# Designing a minibinder against an alpha-D-phosphohexomutase C-terminal domain

A tyrosine lies among arginines on the sheet of this target, an alpha-D-phosphohexomutase C-terminal domain-containing protein. A 67-residue minibinder lays its second helix across that sheet, while both of its helices meet the leucines of the target's N-terminal helix. Every structure and effect described here comes from computational prediction, not from measurement.

Target sequence: MTLGALQAKLPARYTFSDRLQNYPTAQSRALLTRLQEGTSEDVLAHTSAMFSELAGKATAFDATDGLRITFDRGDIIHLRPSGNAPELRCYTESATPERAATLGGKVLEMMRKS

Starting binder: SEREEILRLLYEHENDFKKMRSYYSKLDEKIVNSDKVSEEEKKKVHDLEYFYAYMIFKVVTLIRLAQ

Co-folded model of the target and the binder:
């Protein structure tokens, strides 16, 4: 059974992926390091502070592969640096395809200006 | 149950995507600075690692929804 067929059997959620080129690897690693400093409560505070206008309050995170952040409004933002190129990846999950794409684009716009 | 079978199939896809991402990640690292591999082939390998990384993100979403 394909992934698409499995997805059709489950509640609707939508994902989006894009990447920021020419973002230095050291900069993306420093960003993730700063967000992850301290206790788990500190990580939630840092990610909430950074993304509050876009997605609200961070309620959970997973740092196994980059930083996957779950927000109280139900959105997910996942930042993942490339190890082999000056490239920062952003994956999002939201209730609509349009929201997922808008959120991802605004996150990457924010990172480009930082 | 149907939920258990959906989860089993989702974990199979996740495992397959992780294997493919790992393969292309290692290949990307090996070739990124090579002068023996075309830039077109380097980009293709890099983009395949990116694709499978995104597929892992998608399947993790579906596993959460199926639980």
């Amino acid at each position: 059974m394909t992934l698409g067929a499995l997805q059709a059997k489950l509640p609707a959620r939508y994902t989006f992926s894009d990447r920021l080129q020419n973002y230095p690897t050291a900069q993306s690693r420093a960003l993730l390091t700063r967000l992850q400093e301290g206790t788990s409560e500190d990580v939630l505070a840092h990610t909430s502070a950074m993304f509050s206008e876009l997605a609200g309050k961070a309620t959970a995170f997973d740092a196994t592969d980059g930083l996957r952040i779950t927000f109280d409004r139900g959105d997910i933002i996942h930042l993942r640096p490339s190890g082999n190129a000056p490239e920062l990846r952003c994956y999002t999950e939201s209730a609509t395809p349009e929201r997922a794409a808008t959120l991802g684009g605004k996150v990457l716009e924010m990172m480009r200006k930082s | 149950s149907e939920r258990e079978e959906i989860l089993r199939l989702l974990y199979e896809h996740e495992n397959d995507f992780k294997k493919m991402r790992s393969y292309y990640s290692k290949l990307d690292e090996k070739i990124v600075n090579s002068d023996k591999v075309s830039e077109e082939e380097k980009k293709k390998v890099h983009d395949l690692e990116y694709f499978y990384a995104y597929m892992i993100f998608k399947v993790v979403t579906l596993i959460r929804l199926a639980q």

The tyrosine is target Tyr91, covered by binder Phe54 and Phe57. All edits are to the binder, and each candidate is compared with the baseline, the best design so far. Edits carry forward only when a candidate becomes the baseline.

## The sheet and its neighbouring loop

The first candidate is Asp28→Ser + His46→Asn + Tyr54→Phe. Asp28 hydrogen-bonds to target Asn84 and His46 to target Glu87, while Tyr54 lies against target Thr15, Phe16, Ser17 and Tyr91, hydrogen-bonding to Thr15 and the Phe16 backbone. Together the edits are predicted to improve binding, and this becomes the baseline.

Ser28 keeps the bond to Asn84, Asn46 bonds to target Ser82, Glu87 and Arg89, and Phe54 keeps the packing without the hydrogen bonds. The wider polar network may help, though no edit can be credited separately.

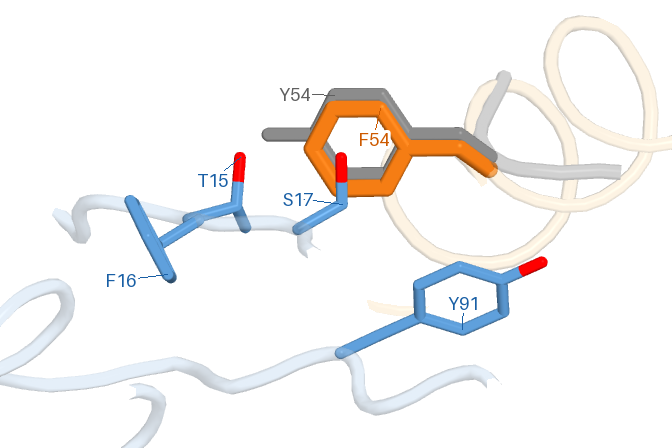
Tyr54→Phe, with the old side chain in gray, the new one in orange, and target Thr15, Phe16, Ser17 and Tyr91 in blue. Dashes in these pictures mark polar contacts in a single prediction; the text counts only contacts that most of the models share.

Next comes Glu49→Ile + Ala53→Arg + Phe57→Tyr. Glu49 forms salt bridges with target Arg80 and Arg89, Ala53 touches Arg80, and Phe57 sits in a pocket that includes target Ile76, His78 and Tyr91. The combination is predicted to impair binding severely. No reliable pose emerges, but removing an acid and adding an arginine beside the target's arginines plausibly causes repulsion.

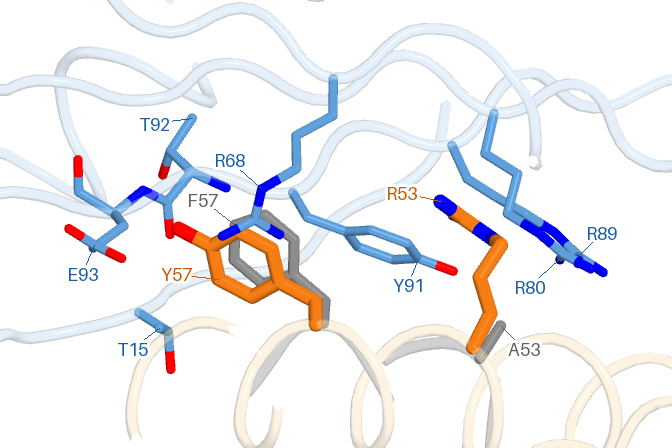
Phe57→Tyr + Ala53→Arg, laid onto the earlier pose near target Arg68, Arg80, Arg89 and Tyr91.

## The target's N-terminal helix and the pocket rim

Leu10→Phe enlarges a binder side chain that rests on target Leu6. Predicted binding is greatly impaired. The phenylalanine finds no lasting contact, and binder Ile6 and His13 lose their packing against target Leu10 and Thr2, respectively. The rigid ring probably cannot fit where leucine does and disturbs the seating of the helix.

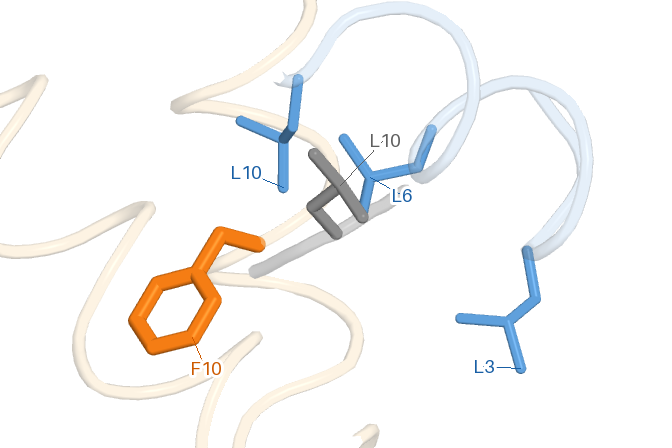
Leu10→Phe in the binder, beside target Leu3, Leu6 and Leu10.

At the pocket rim, Thr61→His replaces a residue that hydrogen-bonds to target Arg68 and Glu93. This edit is predicted to impair binding. Histidine keeps the Glu93 bond and reaches target Arg13, but gives up Arg68. A compact hydroxyl seems better suited to bridging these opposite charges.

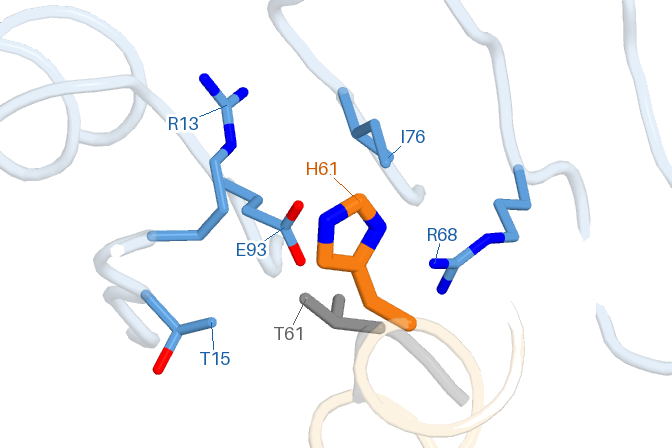
Thr61→His among target Arg13, Thr15, Arg68, Ile76 and Glu93.

His13→Tyr changes a ring that bonds to the backbone of target Met1 and leans on Thr2 and Leu3. Binding is predicted to stay about the same. Tyrosine adds a bond to the target's Leu3 backbone and touches its Leu6, while binder Val59 loses Leu3, so gains and losses may cancel.

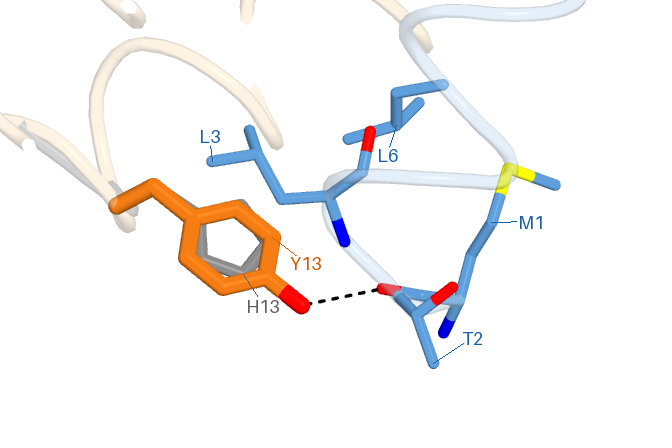
His13→Tyr beside target Met1, Thr2, Leu3 and Leu6.

Near the binder's N-terminus, Glu2→Leu replaces the salt-bridge partner of target Lys9. The prediction is a large impairment of binding. Leu2 has no stable partner, binder Ile6 and Leu9 lose packing on the target helix, and new contacts appear farther along, including binder Lys18 with target Asp62. This suggests that the salt bridge holds the first helix in position.

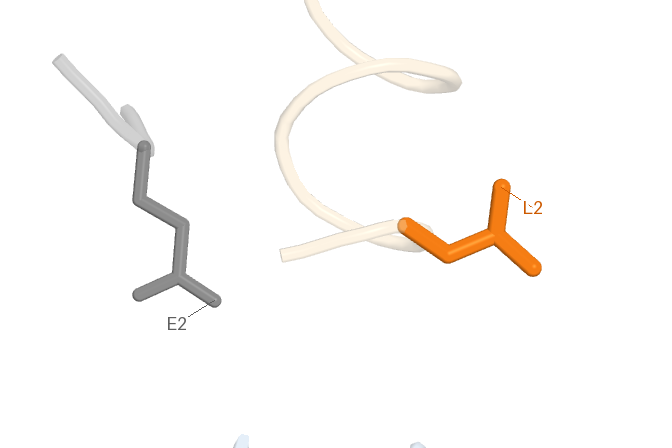
Glu2→Leu, with the old binder laid onto the new pose and no target residue near enough to draw.

## Along the binder's two helices

Arg21→Met + Phe57→Tyr + Arg64→Lys involves both helices. Arg21 pairs with target Asp65, Phe57 fills the pocket, and Arg64 pairs with target Glu93. These edits are predicted to impair binding sharply, leaving the pose too uncertain to read. Phe57→Tyr also appeared in the earlier candidate without a reliable pose, so the pocket may not accommodate a hydroxyl, but neither case isolates that edit.

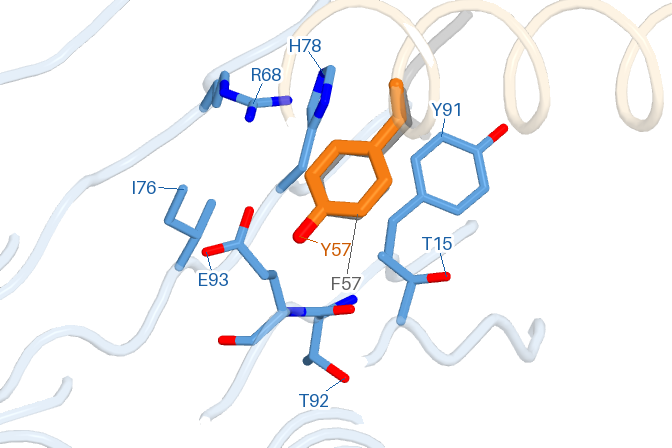
Phe57→Tyr, superimposed on the earlier pose among target Arg68, Ile76, His78 and Tyr91.

Ser25→Gly removes a side chain that only grazes target Asn84. Predicted binding is essentially unchanged. Glycine grazes the same residue, suggesting that the serine side chain contributes little here.

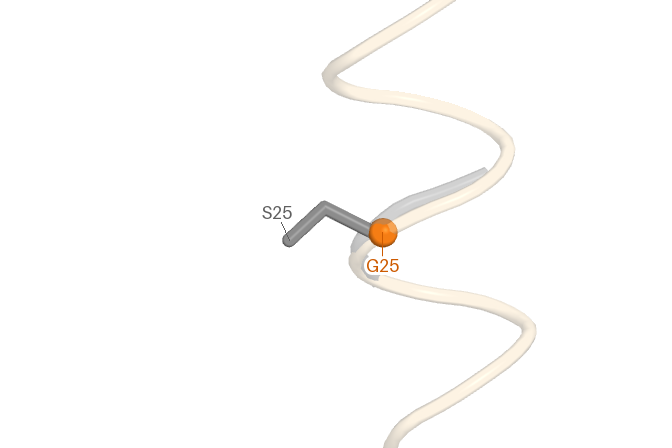
Ser25→Gly, with no target residue close enough to be shown.

Phe17→Tyr adds a hydroxyl to a ring lying against target Leu3. No appreciable change in binding is predicted. Tyrosine preserves the contact, so the ring is probably what this leucine needs.

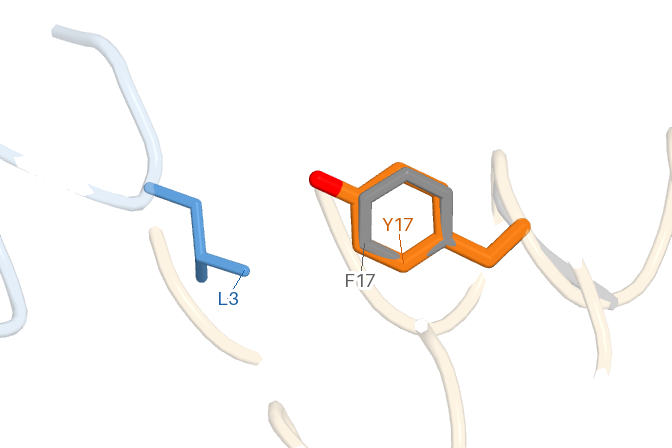
Phe17→Tyr next to target Leu3.

In Phe17→Met + Phe54→Trp + Thr61→Arg, the outgoing residues touch target Leu3, cover the strand around target Phe16, and bridge target Arg68 and Glu93, respectively. Binding is predicted to be heavily impaired, and no trustworthy pose results. Tryptophan may crowd the sheet, or the new arginine may repel Arg68; the effects cannot be separated.

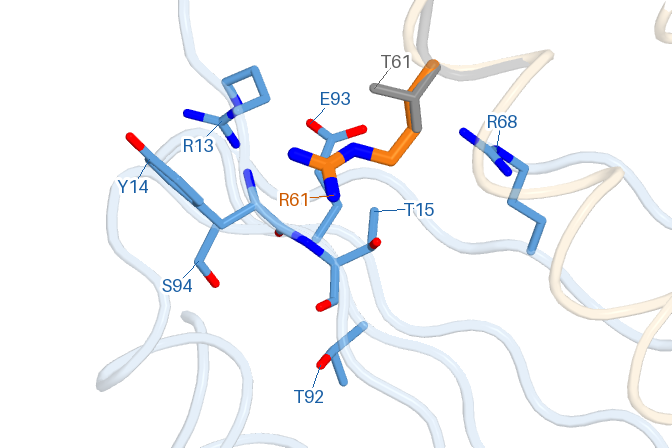
Thr61→Arg, placed on the earlier pose near target Arg13, Thr15, Arg68 and Glu93.

Val59→Ile slightly lengthens another side chain touching target Leu3. Modelled binding holds level. Isoleucine keeps the contact while binder His13 loses its packing on target Thr2 and Leu3, so the added bulk may merely redistribute the packing.

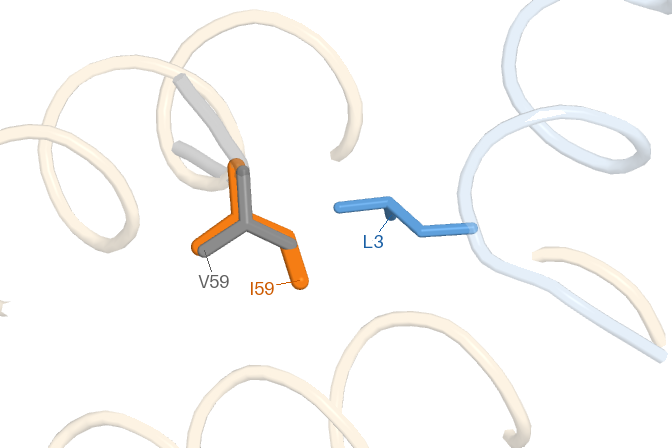
Val59→Ile beside target Leu3.

Ile6→Val shortens a binder residue nestled against target Leu6, Lys9 and Leu10. This makes little difference to predicted binding. Valine loses Lys9 but still meets the leucines, which appear to be the more important partners at this position.

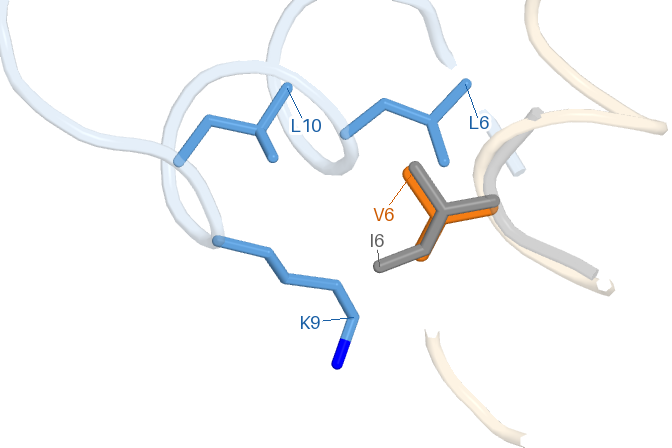
Ile6→Val in the binder, facing target Leu6, Lys9 and Leu10.

## Around target Tyr91

Ala53→Asp puts a carboxylate where a methyl group touches target Arg80. The edit is predicted to improve binding and joins the baseline. Asp53 forms salt bridges with target Arg80 and Arg89, and both packs against and hydrogen-bonds to target Tyr91. Because the edit comes alone, the gain belongs to it. The likely reason is that a short acid complements the arginines while lying within reach of the tyrosine hydroxyl.

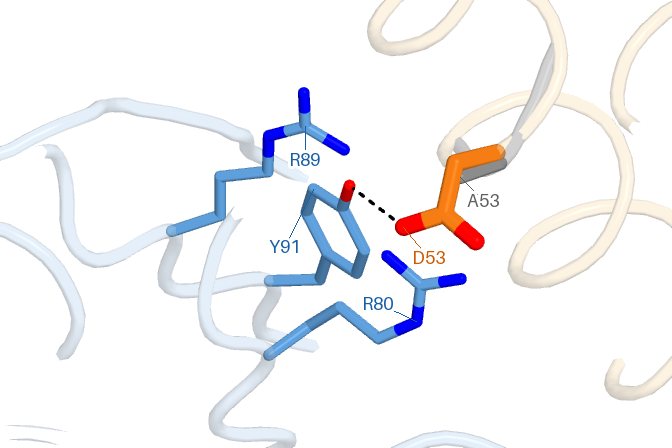
Ala53→Asp with target Arg80, Arg89 and Tyr91.

Tyr50→Ala + Phe54→Leu + Val60→Tyr redistributes the aromatic rings. Tyr50 bonds to target Ser17 and lies against Arg19, Arg89 and Tyr91; Phe54 covers target Thr15 through Ser17 and Tyr91; Val60 touches target Arg68. The set is predicted to impair binding. Ala50 retains only Arg89 and Leu54 loses Thr15 and Phe16, while Tyr60 gains a hydrogen bond to target Asp65. That bond apparently cannot repay the lost coverage of the sheet.

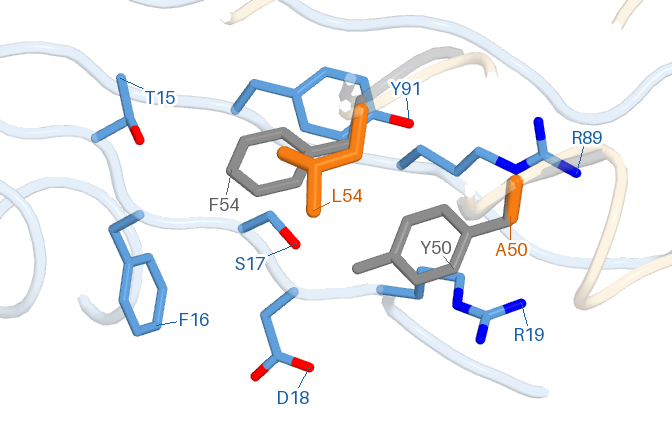
Tyr50→Ala + Phe54→Leu over target Thr15 through Arg19, Arg89 and Tyr91.

Asn46→Gln + Glu49→Ala + Phe57→Trp alters the hydrogen-bond partner of target Ser82, Glu87 and Arg89, an acid paired with target Arg80 and Arg89, and the ring in the pocket. Predicted binding is strongly impaired. Gln46 merely touches target Ala85, Ala49 makes no consistent contact, and Trp57 loses target Ile76, Thr92 and Glu93. Both the lost polar network and a poorer pocket fit could contribute.

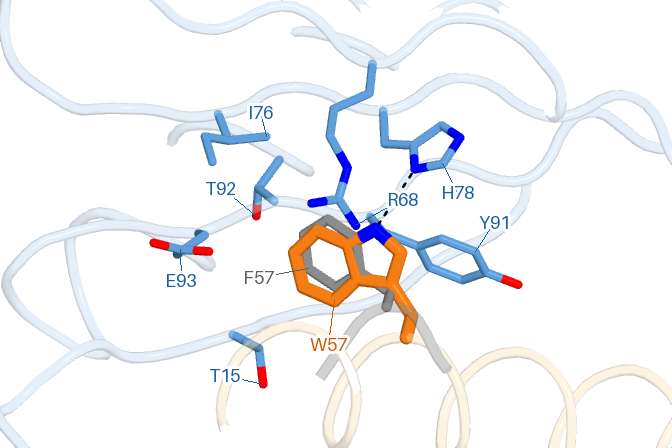
Phe57→Trp among target Arg68, Ile76, His78, Tyr91 and Glu93.

## Across the leucine patch and the sheet

Ile6→Leu changes the branching of the binder residue that meets target Leu6, Lys9 and Leu10. The predicted effect on binding is negligible. Like valine, leucine keeps the target's leucines and lets go of Lys9, so the position seems tolerant of different aliphatic shapes.

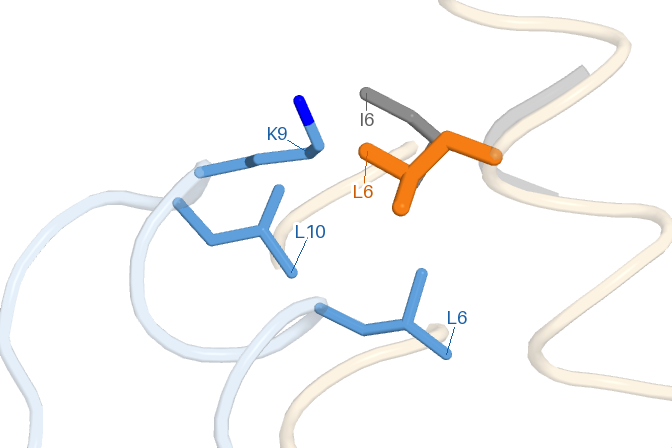
Ile6→Leu in the binder, against target Leu6, Lys9 and Leu10.

With His13→Asn + Phe57→Glu + Lys58→Gln, the residues replaced contact the target's N-terminus, its pocket and its Thr15, respectively. The candidate is predicted to impair binding substantially. Asn13 has no persistent contact, and packing along the target helix thins, although Glu57 pairs with target Arg68 and bonds to His78, and Gln58 bonds to Thr15. Burying a carboxylate may cost more than these bonds return, and losing the ring at position 13 may add to the cost.

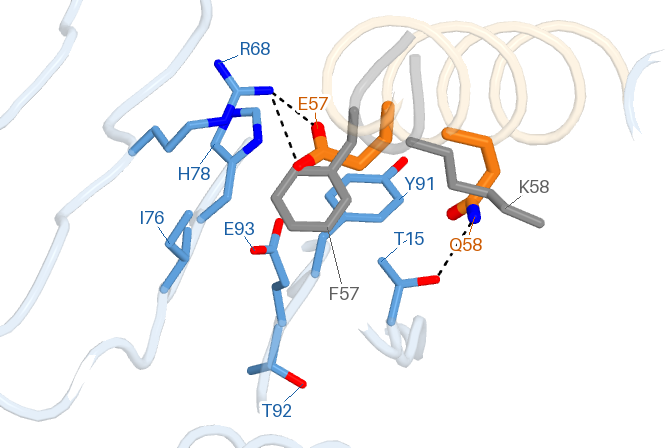
Phe57→Glu + Lys58→Gln near target Thr15, Arg68, His78 and Tyr91.

Leu10→Gly + Arg21→Met + Tyr50→Ile changes binder residues that respectively rest on target Leu6, pair with target Asp65, and span target Ser17, Arg19, Arg89 and Tyr91. Binding is predicted to be impaired. Gly10 and Met21 scarcely reach the target, and Ile50 keeps the arginines but loses Ser17 and Tyr91. Each edit sheds contact, and glycine may also loosen the helix, so the cause could be shared.

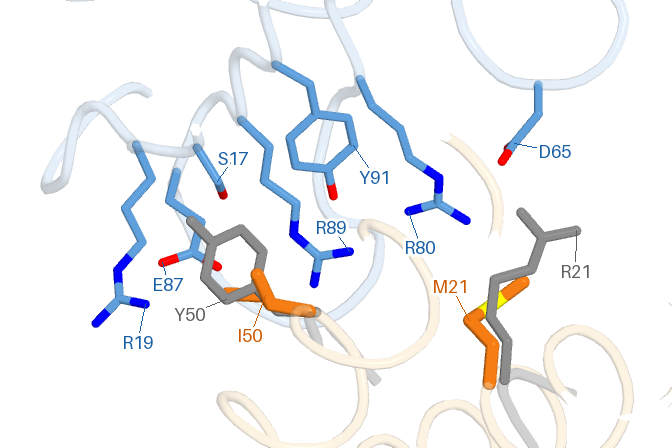
Tyr50→Ile + Arg21→Met with target Ser17, Arg19, Asp65, Arg80, Arg89 and Tyr91.

## The whole interface

The best design carries Asp28→Ser + His46→Asn + Ala53→Asp + Tyr54→Phe. Together these edits are predicted to improve binding greatly over the start, and the interface is modelled with confidence.

Final binder: SEREEILRLLYEHENDFKKMRSYYSKLSEKIVNSDKVSEEEKKKVNDLEYFYDFMIFKVVTLIRLAQ

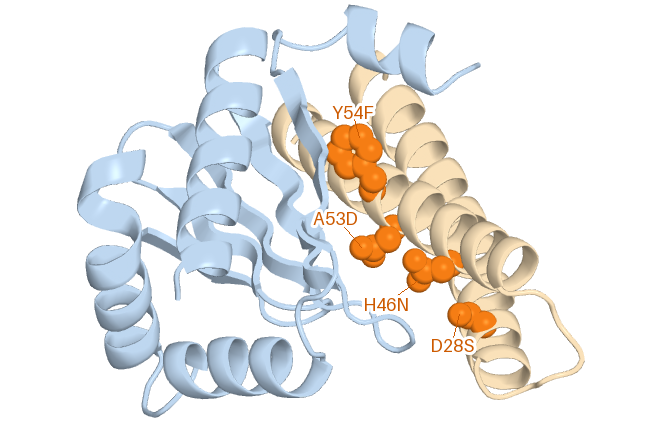
The final complex, with the target in pale blue, the binder in pale orange, and side chains that differ from the start as orange spheres.

On the sheet, the predictions favor acids at binder positions 49 and 53 facing target Arg80 and Arg89, with Asp53 the one gain shown in isolation. They also favor a compact hydrogen-bonding threonine at 61. Asparagine at 46, tyrosine at 50 and phenylalanines at 54 and 57 complete the preferred surface, though their support comes from combined edits.

Against the target helix, the predictions favor binder Glu2 paired with target Lys9, and leucine at binder position 10. There is latitude for aliphatic swaps at binder positions 6 and 59, tyrosine at 13 or 17, and glycine at 25.

The clearest things to avoid in the binder are losing the acid at 2, a bulky ring at 10 and histidine at 61. More tentatively, the predictions argue against placing positive charge beside the target's arginines, removing the rings at 50 and 54, or putting anything larger or more polar than phenylalanine at 57.